# A minibinder against a PadR-like regulator

The target is a bacterial transcriptional regulator of the PadR-like family, or possibly one domain of it. The site is mostly helical and draws on the start, the middle and the later part of its chain. The binder has 71 residues and three helices.

Target sequence: MATKALIAASTKPMVLSILSYGENYGYNIIQEVERMSGGELQWTDAMLYPVLKRMEKEKLISSRWVKTESGRKRKYYKITDTGRAKLTEEKTQWLNVNTIFESLWGNQDRLSLTEIQIPIQ

Starting binder sequence: SEARRELALALVNFLRRIFEFAPPEDYGPGFVRDARRFMRDAEAGRLSERQLAETFKAIILVYLREEAENQ

Co-folded model of the target and the binder:
């Protein structure tokens, strides 16, 4: 199970990566994060939605409401051009941090950032 | 140096993402104090490349210790 700090530090890059593949909504984003992390990242609604709100305020993502066939509304998120540029920066910064973690634990890999893969387009 | 600036940015942004995830009150007080001081010093260019790495490692160890105490 990933530590609180690792979850906290990976949330923005993971959301950007998922949305780089297309529009998505909160429940499915949580499912995709669990799949991509091999079960190590099990996010909750309470954890995810404040991050999405902040990313929207930063203009990294945008949202719109979509009516489903049942008549219910579902909020979809879409990555912006600013968000795509940010994703590229996040990948480089993530590698720098991972190098420091590797030097901290040597060959022991409890906080391996490479196990939380951020898909690269 | 460029390498120092790139490292400083990466480490500051890592800590910034942690505080964006949850408010400082949700973390141990040693971690918060040390992380905030580090971000100020790193952004001001006051830390060498070696100091950036060593200080960041120390901050992570404080975080891990405080997490263990809180479980």
């Amino acid at each position: 199970m990933a530590t609180k700090a690792l979850i906290a530090a990976s949330t923005k890059p993971m959301v950007l990566s998922i949305l780089s593949y297309g529009e998505n909504y909160g429940y499915n984003i949580i499912q995709e994060v669990e799949r991509m992390s091999g079960g190590e990242l099990q996010w909750t609604d309470a954890m995810l939605y404040p991050v999405l709100k902040r990313m929207e305020k930063e203009k990294l993502i945008s949202s719109r409401w979509v009516k489903t066939e049942s008549g219910r509304k579902r909020k979809y998120y879409k990555i912006t051009d600013t968000g795509r540029a940010k994703l590229t920066e996040e990948k480089t910064q993530w590698l720098n941090v991972n190098t420091i973690f590797e030097s901290l634990w040597g060959n022991q890999d409890r906080l391996s950032l490479t196990e939380i893969q951020i898909p690269i387009q | 140096s460029e390498a120092r600036r790139e490292l400083a940015l990466a480490l500051v942004n890592f800590l910034r993402r942690i505080f964006e995830f949850a408010p400082p009150e949700d973390y141990g007080p040693g971690f918060v104090r040390d992380a905030r001081r580090f971000m100020r010093d790193a952004e001001a260019g006051r830390l060498s490349e070696r100091q950036l790495a060593e200080t960041f490692k120390a901050i992570i160890l404080v975080y891990l210790r405080e997490e263990a105490e809180n479980q």

Every structure and every change in binding here comes from computation, and none from measurement. Each variant is built on and compared with the parent, the best design so far. All substitutions are in the binder. The first parent is the starting design, which has no reliable modelled position on the target.

## Binder helices 1 and 3

The L9M, K57A variant should bind the target less tightly than the parent. Position 9 in helix 1 takes a more flexible hydrophobic side chain, and position 57 in helix 3 loses a long, positive one. Neither design docks convincingly, so contacts cannot say which change matters.

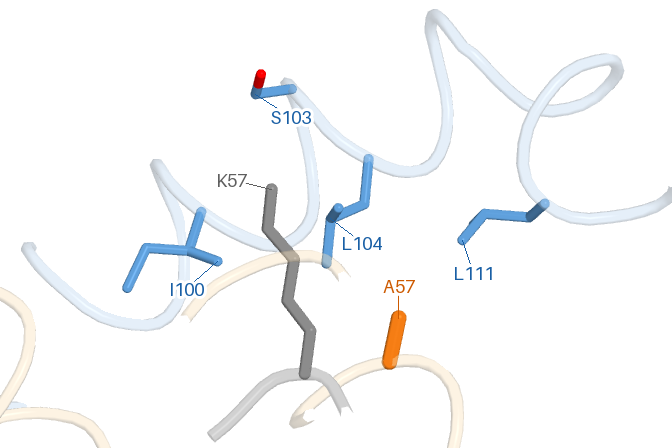
K57A with target I100, S103, L104 and L111; close-ups show the old side chain in gray, the new one in orange and target residues in blue. In every panel, a dashed line is a polar contact in that particular model; the discussion ignores those that don't recur across predictions.

Given L9E and F14L, predicted binding drops. Helix 1 gains a negative charge in place of a leucine and gives up an aromatic ring. Lost hydrophobic surface is a possible cause, but the placement remains uncertain.

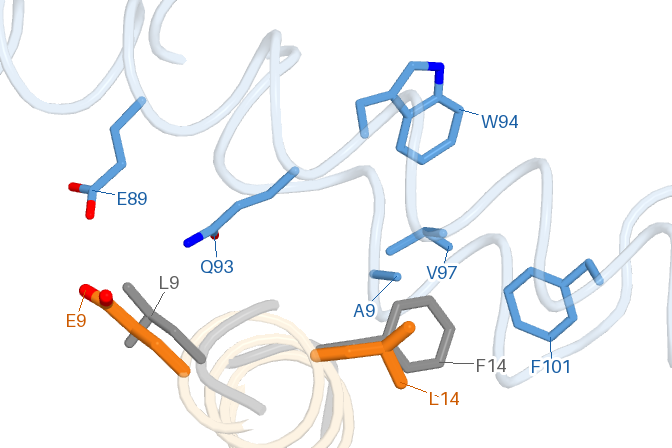
F14L and L9E with target A9, E89, Q93, W94, V97 and F101.

F14V comes next, and predicted affinity worsens. This substitution stands alone, so the cost belongs to position 14. Valine is smaller than phenylalanine and less suited to a helix; without a dependable complex, either could be responsible.

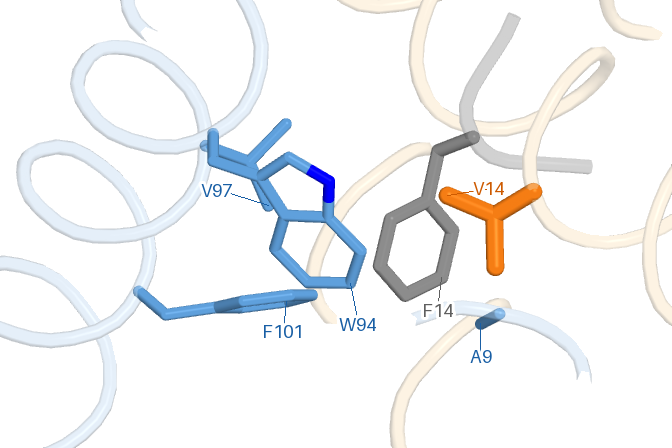
F14V with target A9, W94, V97 and F101.

L64M leaves the predicted stability of the complex about unchanged. Methionine keeps roughly the size and hydrophobicity of leucine at this helix 3 position. The binder still has no settled position, and the parent is retained.

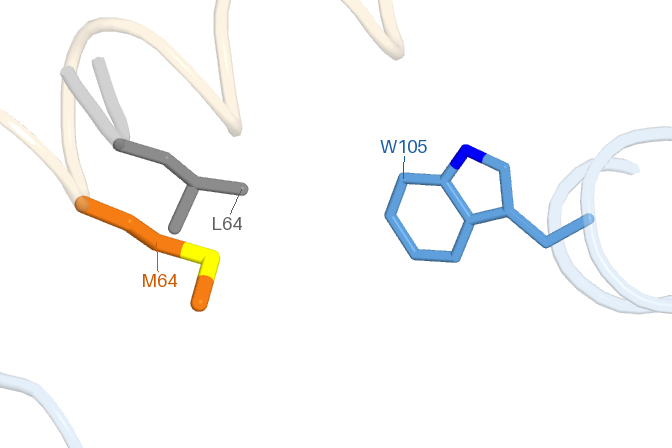
L64M with target W105.

With R17S, I18A and A22L, expected binding stays about where it was. Two helix 1 side chains shrink, while one in the following loop grows. No trustworthy interface appears, and the substitutions could be individually neutral or could offset one another. None is kept.

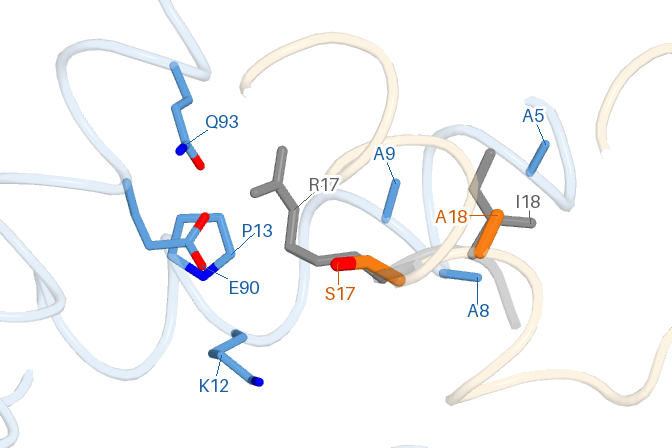
R17S and I18A with target A5, A8, A9, K12, P13, E90 and Q93.

Against the parent, the combination of I18F, F56V and L61G confers weaker predicted binding. Helix 1 gains a ring, while helix 3 loses hydrophobic bulk and takes on a glycine, which tends to loosen helices. The docking is too uncertain to apportion blame.

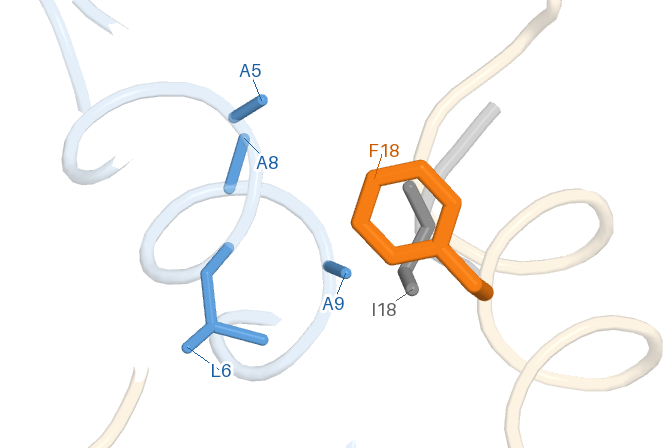
I18F with target A5, A6-adjacent helix residues aside, shown as L6, A8 and A9.

## Along helix 1

The F14M, R17A variant should hold the target less tightly than the parent. It removes a ring and a positive charge about one turn apart, and again has no reliable placement. Leucine, valine and methionine at 14 have now all appeared in weaker variants, suggesting a preference for phenylalanine, though only valine was tried alone.

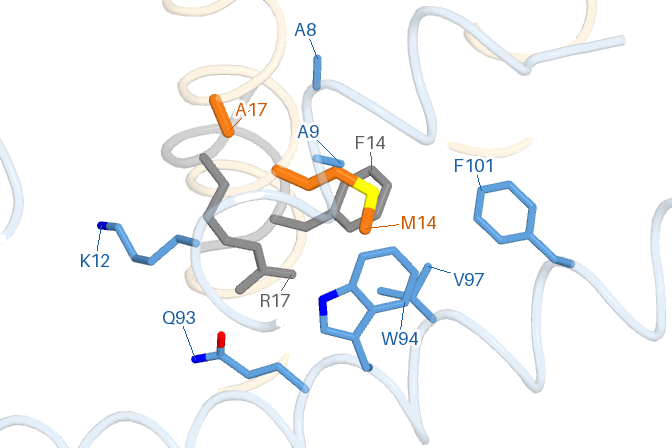
F14M and R17A with target A8, A9, K12, Q93, W94, V97 and F101.

Modelled binding falls with A10D and I18M. Aspartate adds a charge and favors helices less than alanine does, while methionine replaces a branched side chain with a flexible one. There are no dependable contacts to explain the result.

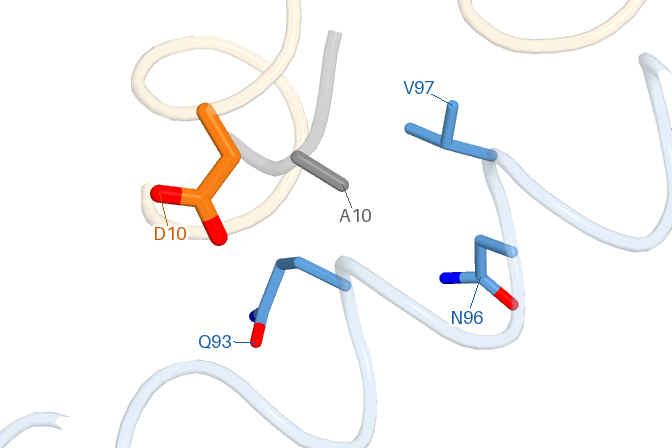
A10D with target Q93, N96 and V97.

Next are A10S and L11N, for which expected affinity worsens. Both make helix 1 more polar, which might weaken the helix or a hydrophobic face. The docking stays unresolved, and the starting design remains the parent.

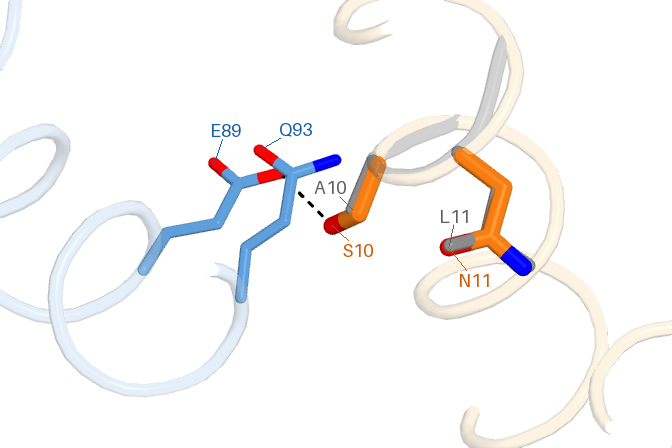
A10S and L11N with target E89 and Q93, the old binder laid onto the new pose.

## Helix 3 and the neighboring helix 1

Together, I18A, Q51E and Y63E greatly stabilize the predicted complex. The parent had no clear position on the target, whereas this variant does. In helix 3, binder E63 hydrogen bonds to target T3 and to the backbone of target K4 and A5, and packs against target T3 and A5. Binder A18 in helix 1 also rests on target A5, while binder E51 in helix 3 makes no lasting contact.

A carboxylate suits the beginning of a target helix, where backbone NH groups lack partners, and a small residue at 18 may let the helices approach closely. Both explanations are inferences, since no variant isolates these substitutions. All three carry forward in the new parent.

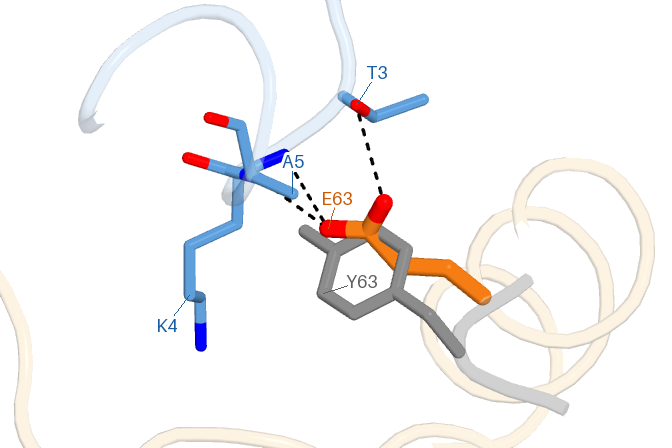
Y63E with target T3, K4 and A5.

With L64Y, expected binding gets far worse. In the parent, binder L64 packs against target T3, right beside binder E63; with tyrosine, the binder loses its defined placement. A rigid ring with a hydroxyl may not fit here. Methionine was tolerated earlier, though in a design without a settled interface. Leucine stays.

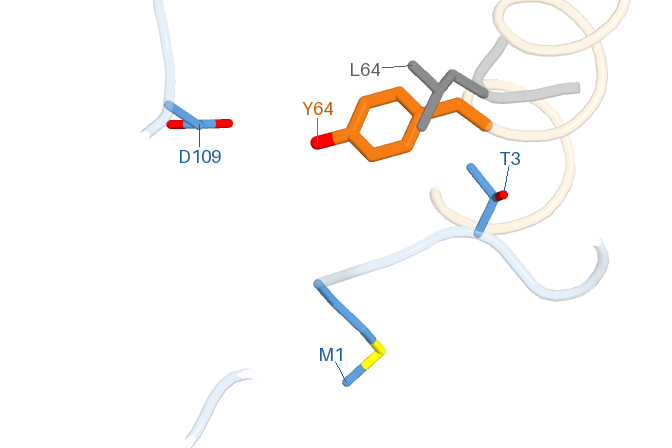
L64Y with target M1, T3 and D109.

Relative to the parent, R17S with A53T confers improved predicted binding. Binder R17 packed on target A9 and hydrogen bonded to its backbone; serine keeps only the packing. In helix 3, binder T53 lies against target I100, as alanine did. Threonine may offer that hydrophobic residue a little more surface, but the contacts do not clearly explain the gain or separate the two changes. This variant becomes the parent.

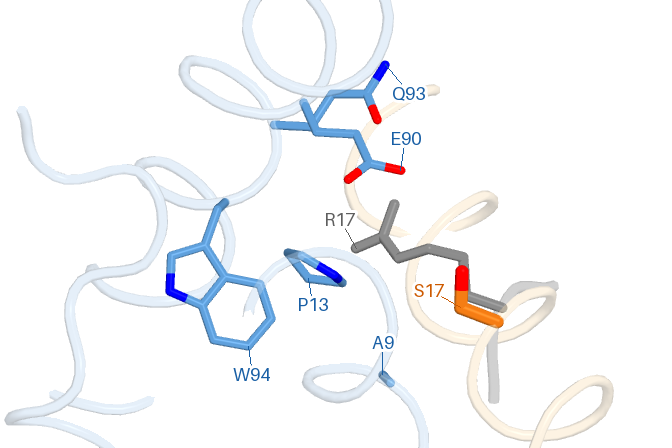
R17S with target A9, P13, E90, Q93 and W94.

## The end of helix 1 and its surroundings

The E20A variant should bind about as well as the parent. Binder E20 forms a salt bridge with target K12 and packs on target R54, but also sits near the like charge of target E58. Alanine only grazes target R54. Losing an attraction and a repulsion together may roughly cancel, and the parent keeps E20.

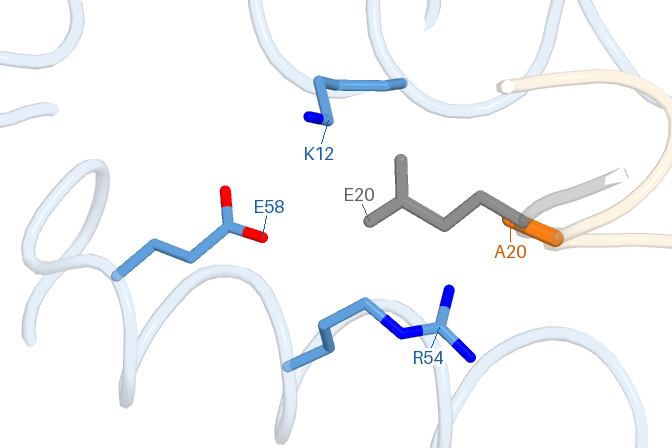
E20A with target K12, R54 and E58.

Given F21V, predicted binding rises. Binder F21 lay against target A8, T11, K12, V51 and R54. Valine keeps target A8, T11 and V51 and withdraws from the two long, charged side chains. Fewer contacts do not themselves explain a gain, but the ring may have crowded this spot, where a compact hydrophobic group is enough. V21 carries forward.

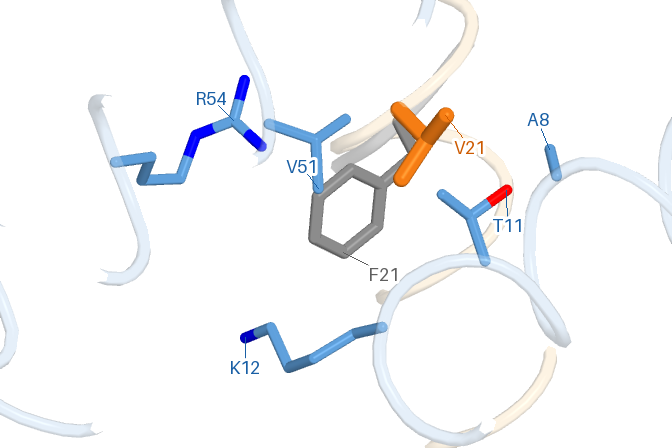
F21V with target A8, T11, K12, V51 and R54.

For L11R, F56I and E63D, modelled affinity worsens sharply. In the parent, binder L11 packs on target I100, binder F56 on target I100 and F101, and binder E63 hydrogen bonds at the target's N-terminal end. The variant no longer docks reliably.

Each change offers a possible cause: arginine brings charge to a hydrophobic contact, isoleucine lacks the ring's broad surface, and aspartate has the charge of glutamate with less reach. Their effects cannot be separated, and the parent stands.

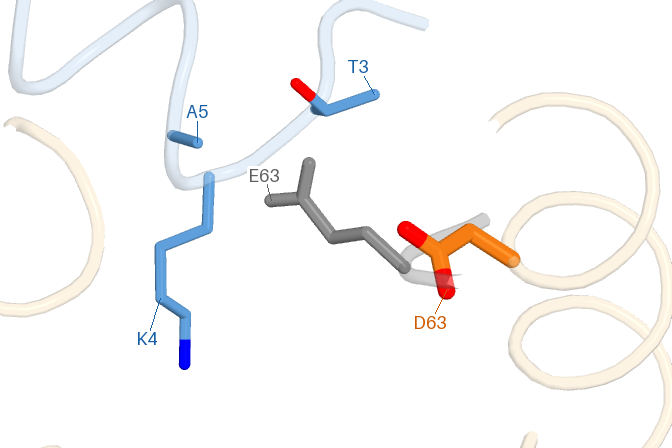
E63D with target T3, K4 and A5, the variant laid onto the earlier design's pose.

The pair S17W and A22L stabilizes the modelled complex. Binder S17 touched only target A9; tryptophan packs on target A9, K12, V51 and R54 and hydrogen bonds to target T11. An indole can plausibly do both jobs, covering nonpolar surface while donating a hydrogen bond. In the loop, binder L22 packs on target A8, which alanine only brushed.

Elsewhere, binder K57 gains packing on target S103, binder E20 loses its salt bridge to target K12, and binder V21 leaves target T11. The improvement belongs to the pair, and both substitutions are kept.

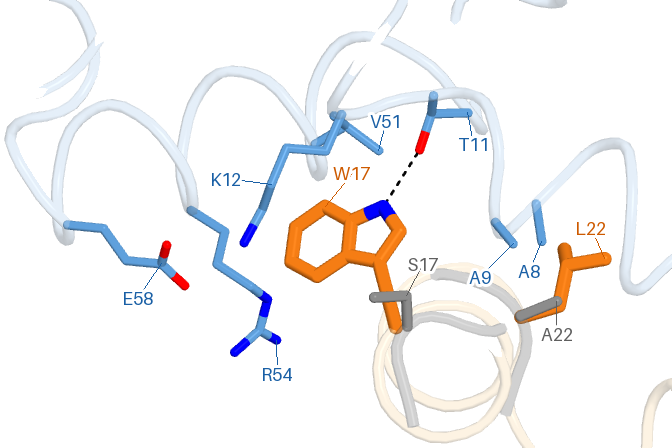
S17W and A22L with target A8, A9, T11, K12, V51, R54 and E58.

## What the target wants

That last variant is the best design overall, with a confidently modelled interface and far better predicted binding than the start. It differs from the start by R17W, I18A, F21V, A22L, Q51E, A53T and Y63E.

Final binder sequence: SEARRELALALVNFLRWAFEVLPPEDYGPGFVRDARRFMRDAEAGRLSERELTETFKAIILVELREEAENQ

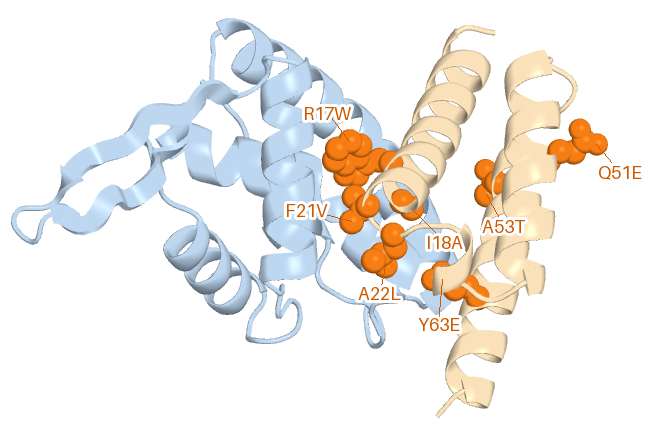
The whole final complex, with the target in pale blue, the binder in pale orange and the side chains that differ from the start as orange spheres.

The predictions favor a broad hydrophobic face. Binder F14 sits at its center, against target A5, L6, A9, W94, V97 and F101. Binder L11, T53, F56, I60, L61 and the long side chain of K57 together cover target I100, F101 and L104. Most of these were not varied alone, so their roles rest mainly on the modelled structure.

At the target's N-terminal end, the favored arrangement has glutamate at binder 63, reaching target T3 and the backbone of target K4 and A5, with leucine at binder 64 against target T3 and W105. Binder D26 and E67 also hydrogen bond to the backbone of target K4.

Around the end of helix 1, the favored design pairs a large tryptophan at 17 with a small alanine at 18, a compact valine at 21 and a leucine at 22. Binder E20 finishes in a salt bridge with target R54, although its charge appeared dispensable when tested in an earlier parent.

The predictions argue against tyrosine at binder 64, a return to phenylalanine at 21, and smaller aliphatic replacements for F14. They also disfavor the combination of arginine at 11, isoleucine at 56 and aspartate at 63, which alters both the hydrophobic face and the hydrogen bonds beside it.